User: How does a small binder cover a site where greasy helical side chains surround a glutamate, next to a strand whose backbone offers hydrogen bonds? The target is a bacterial thioesterase, and the design is a 93-residue minibinder.

Target: MLAKLPMAYLAGLRIATLTSELASVTIPYKYINKNPFNSIYFACLSMAAELSTGALCMMYVYRAHPAISMLVVHMEADFTKKAVGTITFTCQDGQLIQQAVETTKAAGQGVTVTATSIGTDERGEQVAIFRYTWSLKAKTGS

Starting design: GPSLAERLVRRMLRTAAAIPLAAERLAEEGKTEIADALATGDFGVITTDEDQSKTGTFVVDEVTMEVTVEWDAAADILRFRIHNTPPPGFEDQ

A model of the two together, with the target as the first chain:
Amino acid sequence: MLAKLPMAYLAGLRIATLTSELASVTIPYKYINKNPFNSIYFACLSMAAELSTGALCMMYVYRAHPAISMLVVHMEADFTKKAVGTITFTCQDGQLIQQAVETTKAAGQGVTVTATSIGTDERGEQVAIFRYTWSLKAKTGS
Amino acid sequence: GPSLAERLVRRMLRTAAAIPLAAERLAEEGKTEIADALATGDFGVITTDEDQSKTGTFVVDEVTMEVTVEWDAAADILRFRIHNTPPPGFEDQ
């Protein structure tokens, strides 16, 4: 497995924006190569989309007390247009994720939140839409 | 133990690994047009005007992943869904 290689170097992923409300991740289509997965196109898009939602989760979970686990339990993706050029995946669900973090901290129970990441090409046209369902749970005794 | 960022990267790599496994399953079942589209992003290779859906189960890095790939012929959308069932305690790794 490629776990020892930096994700950004392997796929050219870059976090372009990260605020309390929004994360965007870019991936240059031209640098997508053969890899051992033999389905590099959608795999690379999925990595960028997941990172845009996961970066927002990480921002709210980082150094939380109590500690909060985060795990993807479900994802869906619609691919609507062939992606060419640099694709930007944008997730605007920071407030929704923040609310889920506050809920699990207050209740001490796991919660799920579904974050949407939309992939757009250099012309601004949507090429894909991803929905990641994250499970967030404040840990007991941490 | 791995940092939060390392865990996110591992999740992303698991998703990336599931897609070629689904494409291989589709090809074995004779759905080569959909498998090729999944690999390349070229939806023009899909010639069927019928909806299609296939579900497979894969284990990647101890996570059980149920992967569904669909062709929505009316919308010209290639869709996939992944449901993850990690082993107990996995989120602590």

Expert: It needs nonpolar packing as well as partners for the polar groups it covers. The starting binder lays its first helix against the target's helices and pairs its third strand with target residues Val73 to Phe79. All structures and binding effects here come from computed models of the interface, not from measurements.

User: What happens with A39P in the second helix and I82Q in the third strand?

Expert: Predicted binding is weaker than for the start, which remains the current lead. Binder position 39 only grazes target Ser39 and Tyr41, before and after. Gln82 keeps the isoleucine's hydrogen bonds to target His74 and Met75 and still rests on Met75. Proline may strain the helix, or an amide may suit the methionine poorly, but the effects cannot be separated.

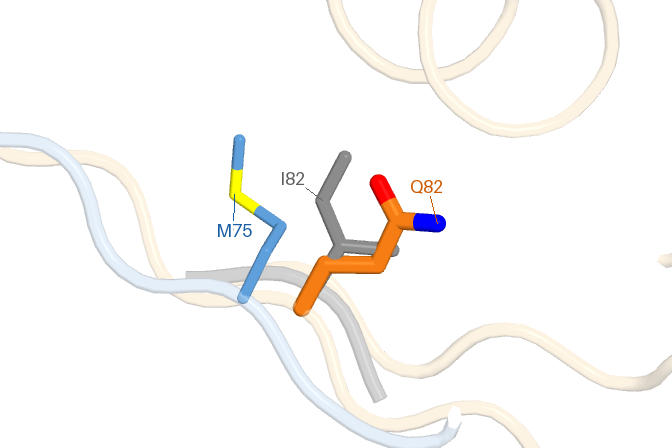
I82Q beside target Met75, with the old side chain gray, the new one orange and target residues blue. Throughout, dashed lines are the polar contacts of just the one model drawn; the discussion ignores those that don't recur across predictions.

User: And L38P in the second helix, with F43H in a loop?

Expert: This variant is predicted to bind more weakly. Binder Leu38 and Phe43 both lie against target Phe42, and neither replacement does. His43 also loses target Phe79, and the binder shifts. Uncovering these aromatic rings is a plausible cost, though either mutation could be responsible.

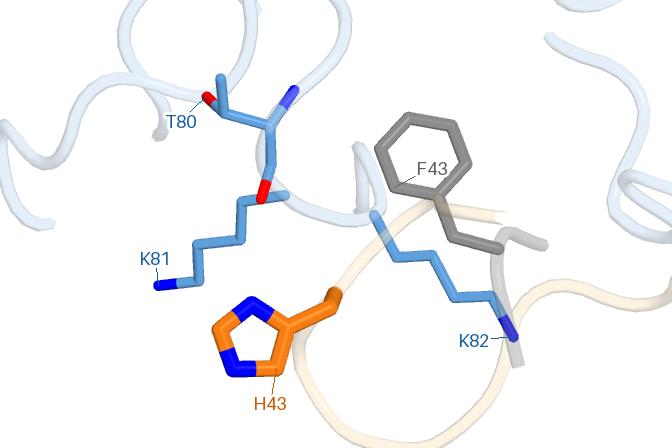
F43H near target Thr80, Lys81 and Lys82, with the old binder overlaid on the new pose.

User: What about A39E alone?

Expert: Computed binding is essentially unchanged. Like alanine, the glutamate only skims the target around Asn38 to Tyr41, so its charge seems to matter little. The start stays the current lead.

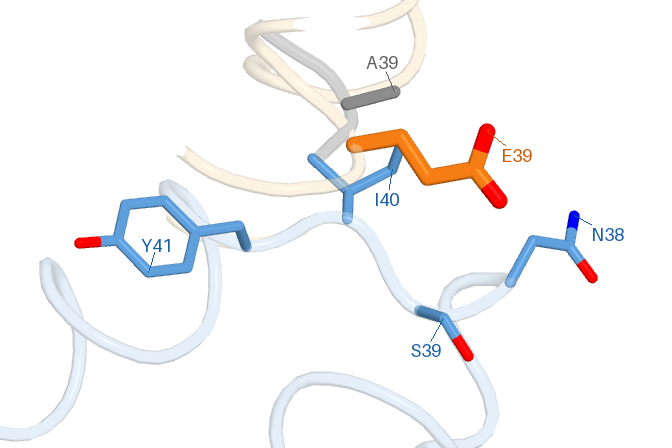
A39E beside target Asn38, Ser39, Ile40 and Tyr41.

User: What do A16W and I19D do in the first helix?

Expert: Computed binding goes down sharply. Binder Ala16 fits against target Ala43 and Met47, and Ile19 against target Phe42 and Ala43. In the shifted complex, the tryptophan merely brushes target Glu50 and the aspartate has no lasting partner. Bulk in a tight space and charge on a nonpolar patch could both contribute.

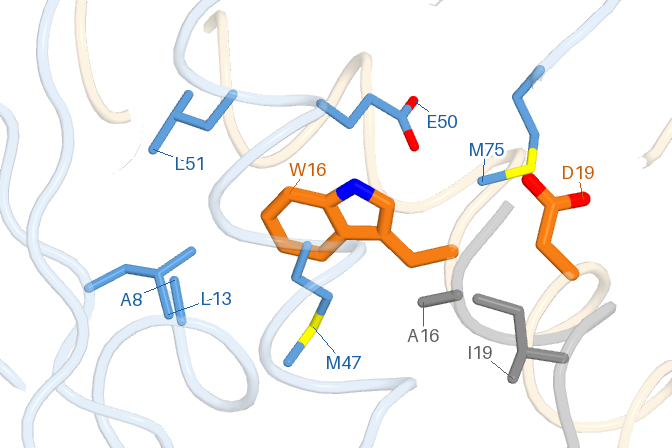
A16W and I19D with target residues including Met47, Glu50 and Leu51, the old binder overlaid on the new pose.

User: How about L8Y in the first helix with F80H in the third strand?

Expert: Predicted binding is much weaker. Binder Leu8 touches target Gly54, Met58 and Trp134; tyrosine leaves the latter two and hydrogen-bonds to target Glu50 as the binder moves. His80 keeps the backbone bond to target Ala77 but puts a polar ring against target Phe42 and Phe79. The new hydrogen bonds apparently fail to repay the disturbed packing, although neither mutation is isolated.

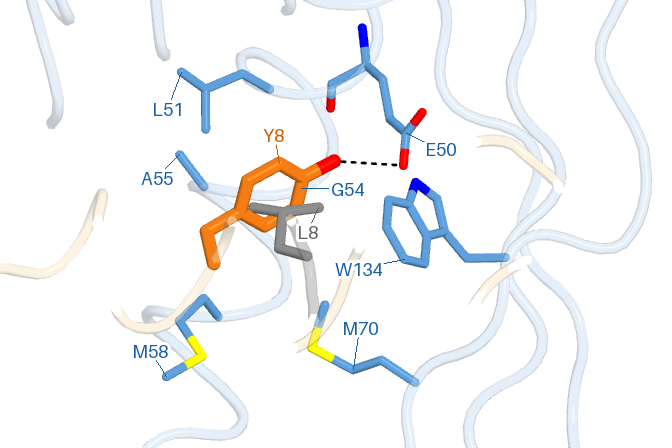
L8Y among target residues including Glu50, Gly54, Met58 and Trp134.

User: What follows from A17V in the first helix together with F43L?

Expert: The variant is predicted to bind more tightly and becomes the current lead. Binder position 17 goes from a faint contact to no steady one. Leu43 stays on target Phe42 and Thr80 while giving up Phe79 and Lys81. Leucine may fit more comfortably, but the contacts do not explain the gain or show which mutation supplies it.

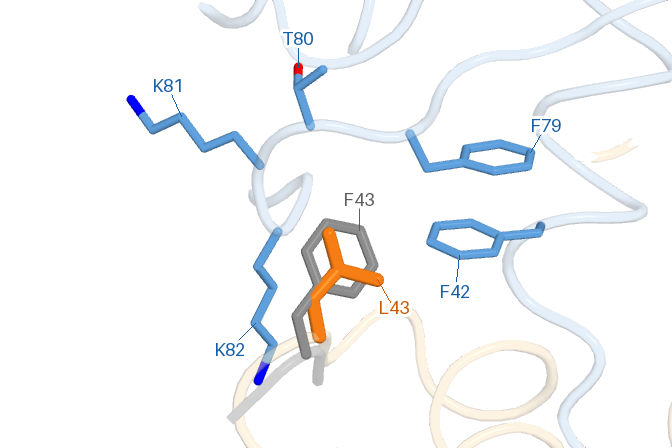
F43L beside target Phe42, Phe79, Thr80, Lys81 and Lys82.

User: On that background, what about L8V with Q93M at the binder's C-terminus?

Expert: Predicted binding stays about level, so neither is kept. Binder Val8 retains target Met58 but no longer reaches Gly54 or Trp134, and position 93 has no stable contact either way. A smaller nonpolar side chain seems adequate at position 8.

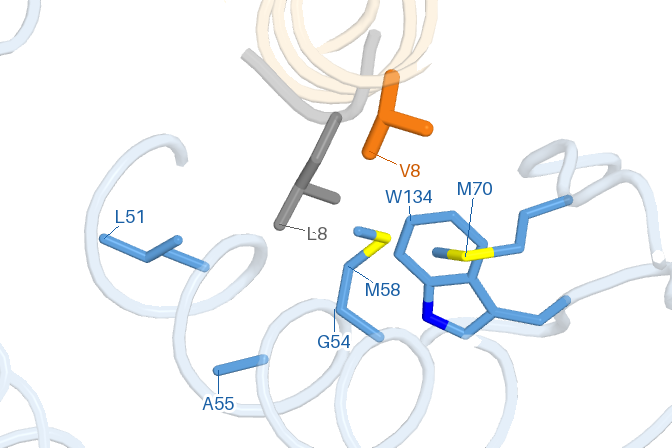
L8V with target residues including Gly54, Met58 and Trp134.

User: What does T15I do in the first helix?

Expert: Computed binding goes down. Binder Thr15 hydrogen-bonds to target Glu50, whereas isoleucine has no hydroxyl and leans on target Val72 instead. Covering a carboxylate while removing its partner probably costs more than the added packing returns.

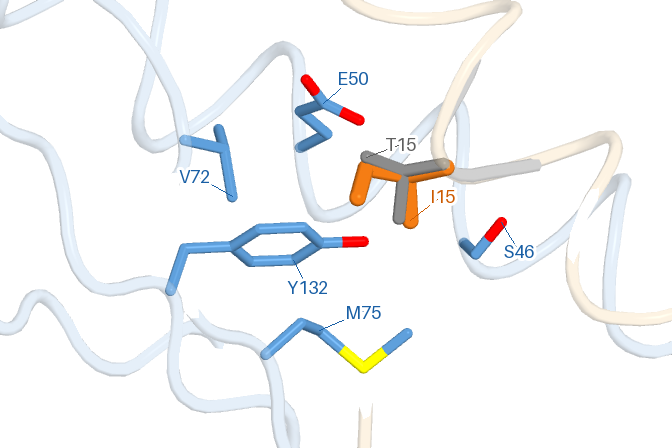
T15I near target residues including Glu50 and Val72.

User: And I19R, a turn further along?

Expert: It is predicted to bind far more weakly. Binder Ile19 covers target Phe42 and Ala43; arginine abandons them to touch target Val72 and form a salt bridge with Glu50. The ion pair likely cannot offset the lost packing and the cost of stripping water from the charges.

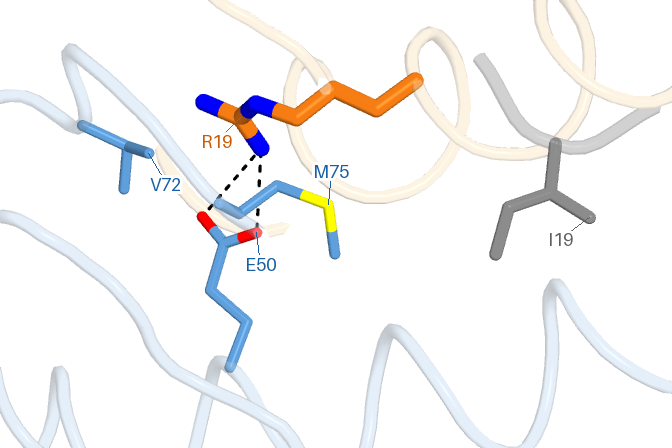
I19R near target Glu50, Val72 and Met75, with the old binder overlaid on the new pose.

User: What about D76N in the third strand?

Expert: Computed binding hardly moves, and the current lead stands. Both side chains sit at the fringe of target Phe79 and Thr80, where the charge appears to contribute little.

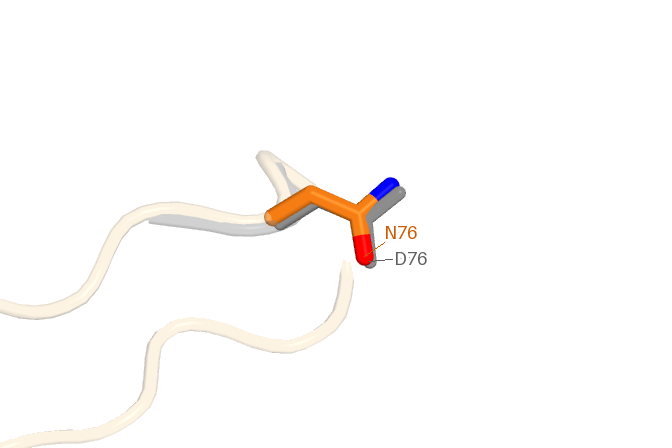
D76N, with no target residue near enough to draw.

User: How does R11S in the first helix fare?

Expert: Predicted binding is stronger, and the mutation is carried forward. Binder Arg11 hydrogen-bonds to the backbone of target Met70, while serine bonds to target Glu50, joining binder Thr15. A short hydroxyl side chain may satisfy that carboxylate without the cost of immobilizing a long, charged one.

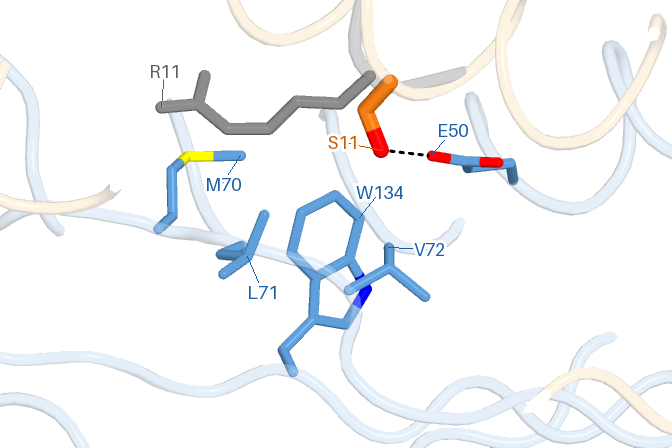
R11S with target residues including Glu50, Met70 and Trp134.

User: What happens with P20D in the first helix plus F80I?

Expert: Computed binding goes up, making this the current lead. Binder Pro20 makes only glancing contact, whereas aspartate hydrogen-bonds to target Ser39 and the backbone of Ile40. Binder Ile80 preserves the backbone bond to target Ala77 and moves its packing from Met75 to Phe79. Elsewhere, binder Leu38 gains a backbone bond to target Phe42, while binder Ile19 loses touch with that residue. New polar bonds and a strand-friendly branched side chain could each help, so neither mutation gets sole credit.

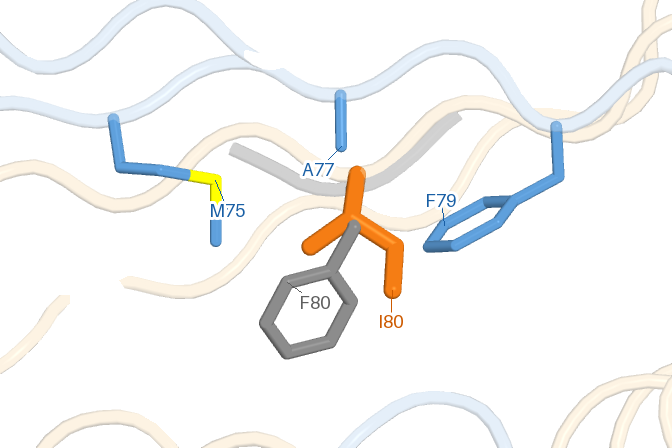
F80I beside target Met75, Ala77 and Phe79.

User: And E91D in the binder's tail?

Expert: Predicted binding is much the same, so it is not adopted. Aspartate keeps the glutamate's contact with target Ser69 and adds a hydrogen bond to it, which may be worth little where water competes.

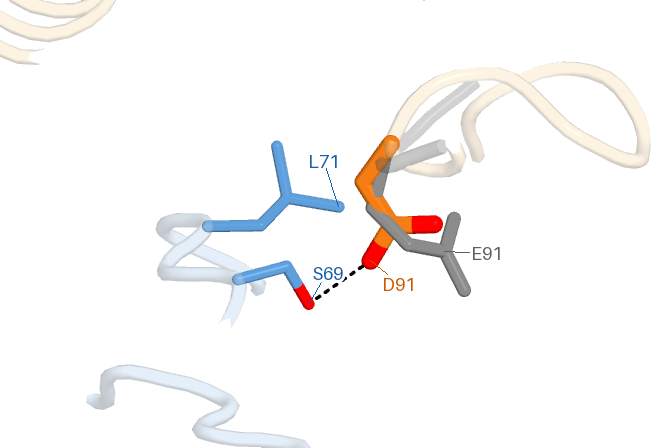
E91D beside target Ser69 and Leu71.

User: What about D76S with E91R?

Expert: There is no appreciable change in computed binding, and neither is retained. Binder position 76 stays marginal to target Phe79 and Thr80. Where glutamate simply touches target Ser69, arginine hydrogen-bonds to target Ser69 and Ser135 and lies against Lys137. The tail seems to accept either charge.

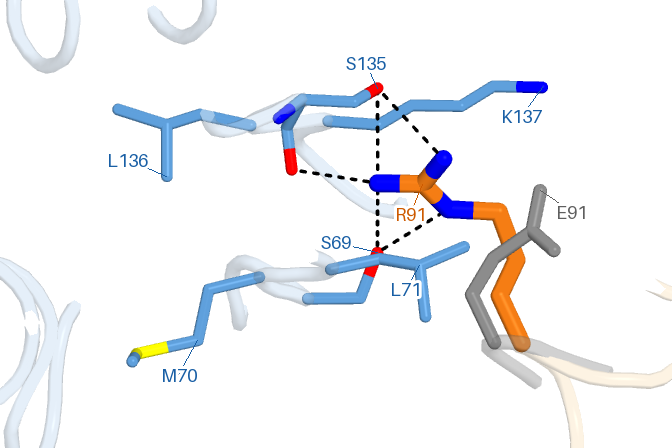
E91R with target residues including Ser69, Ser135 and Lys137.

User: How do I80Q and E91H fare together?

Expert: Predicted binding is far weaker. The binder shifts, Gln80 loses both the backbone bond to target Ala77 and the contact with Phe79, and binder His91 leaves target Ser69. Since position 91 tolerates other replacements, the polar side chain at 80 is the likelier cause, though it is not tested alone.

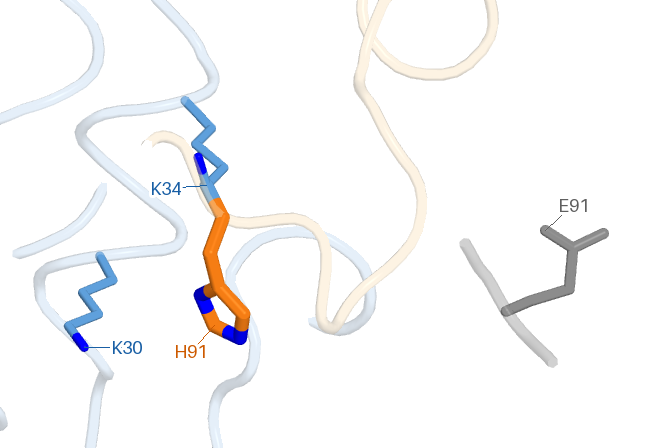
E91H near target Lys30 and Lys34, with the old binder overlaid on the new pose.

User: What about L13F in the first helix with R81F in the third strand?

Expert: Computed binding holds about steady, leaving the current lead in place. Binder position 13 trades target Phe37 for Met7 and Met47, perhaps an even nonpolar exchange. Binder Phe81 rests on target Glu76, as the arginine does.

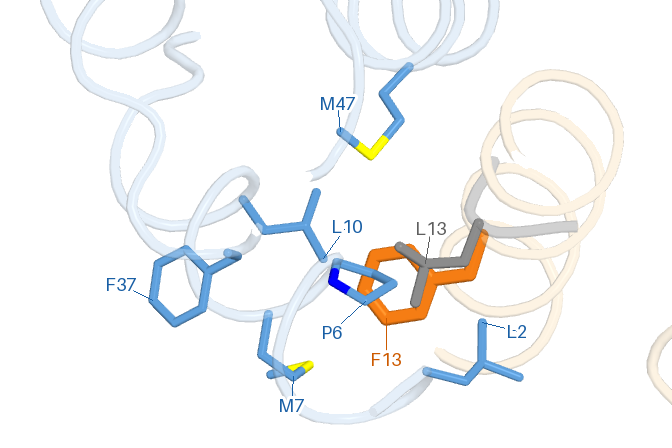
L13F among target residues including Met7, Phe37 and Met47.

User: Which design is best overall, and what does this target want?

Expert: The design carrying R11S, A17V, P20D, F43L and F80I ranks highest. It is predicted to bind much more tightly than the start, with a confidently modelled interface.

Final design: GPSLAERLVRSMLRTAVAIDLAAERLAEEGKTEIADALATGDLGVITTDEDQSKTGTFVVDEVTMEVTVEWDAAADILRIRIHNTPPPGFEDQ

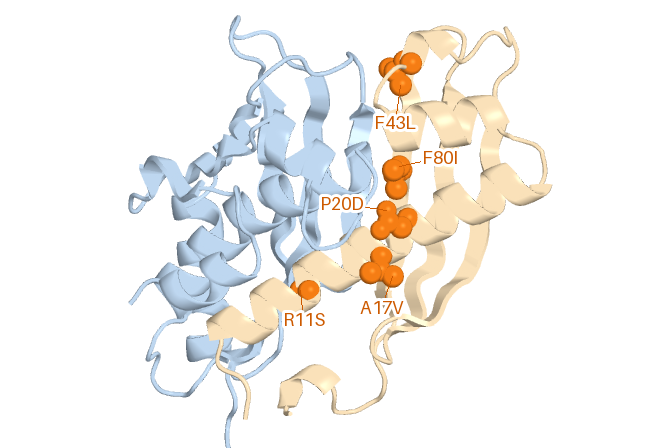
The final complex, with the target pale blue, the binder pale orange and side chains that differ from the start as orange spheres.

The predictions favor a mostly nonpolar first helix, with binder Leu4, Leu8 and Met12 covering the target around Met47, Leu51 and Met58, and a small Ala16 and aliphatic Ile19 over target Ala43. Within that face, they favor short hydroxyl side chains at binder positions 11 and 15 for target Glu50. Binder Asp20 appears to suit the target loop at Ser39, though that evidence comes from a paired mutation.

Alongside, binder positions 78, 80, 82 and 84 pair with the target strand through their backbones. The better-ranked designs keep nonpolar side chains at 80 and 82, and leucines at 38 and 43 against target Phe42. Binder positions 76 and 91 offer latitude but little predicted gain.

The clearest things to avoid are losing the hydroxyl at binder position 15 and placing arginine at 19. Paired mutations also argue, less directly, against bulk at 16, aspartate at 19, polar side chains at 8, 43, 80 and 82, and proline in the second helix. Added hydrogen bonds and salt bridges are not favored when they displace the nonpolar packing around them.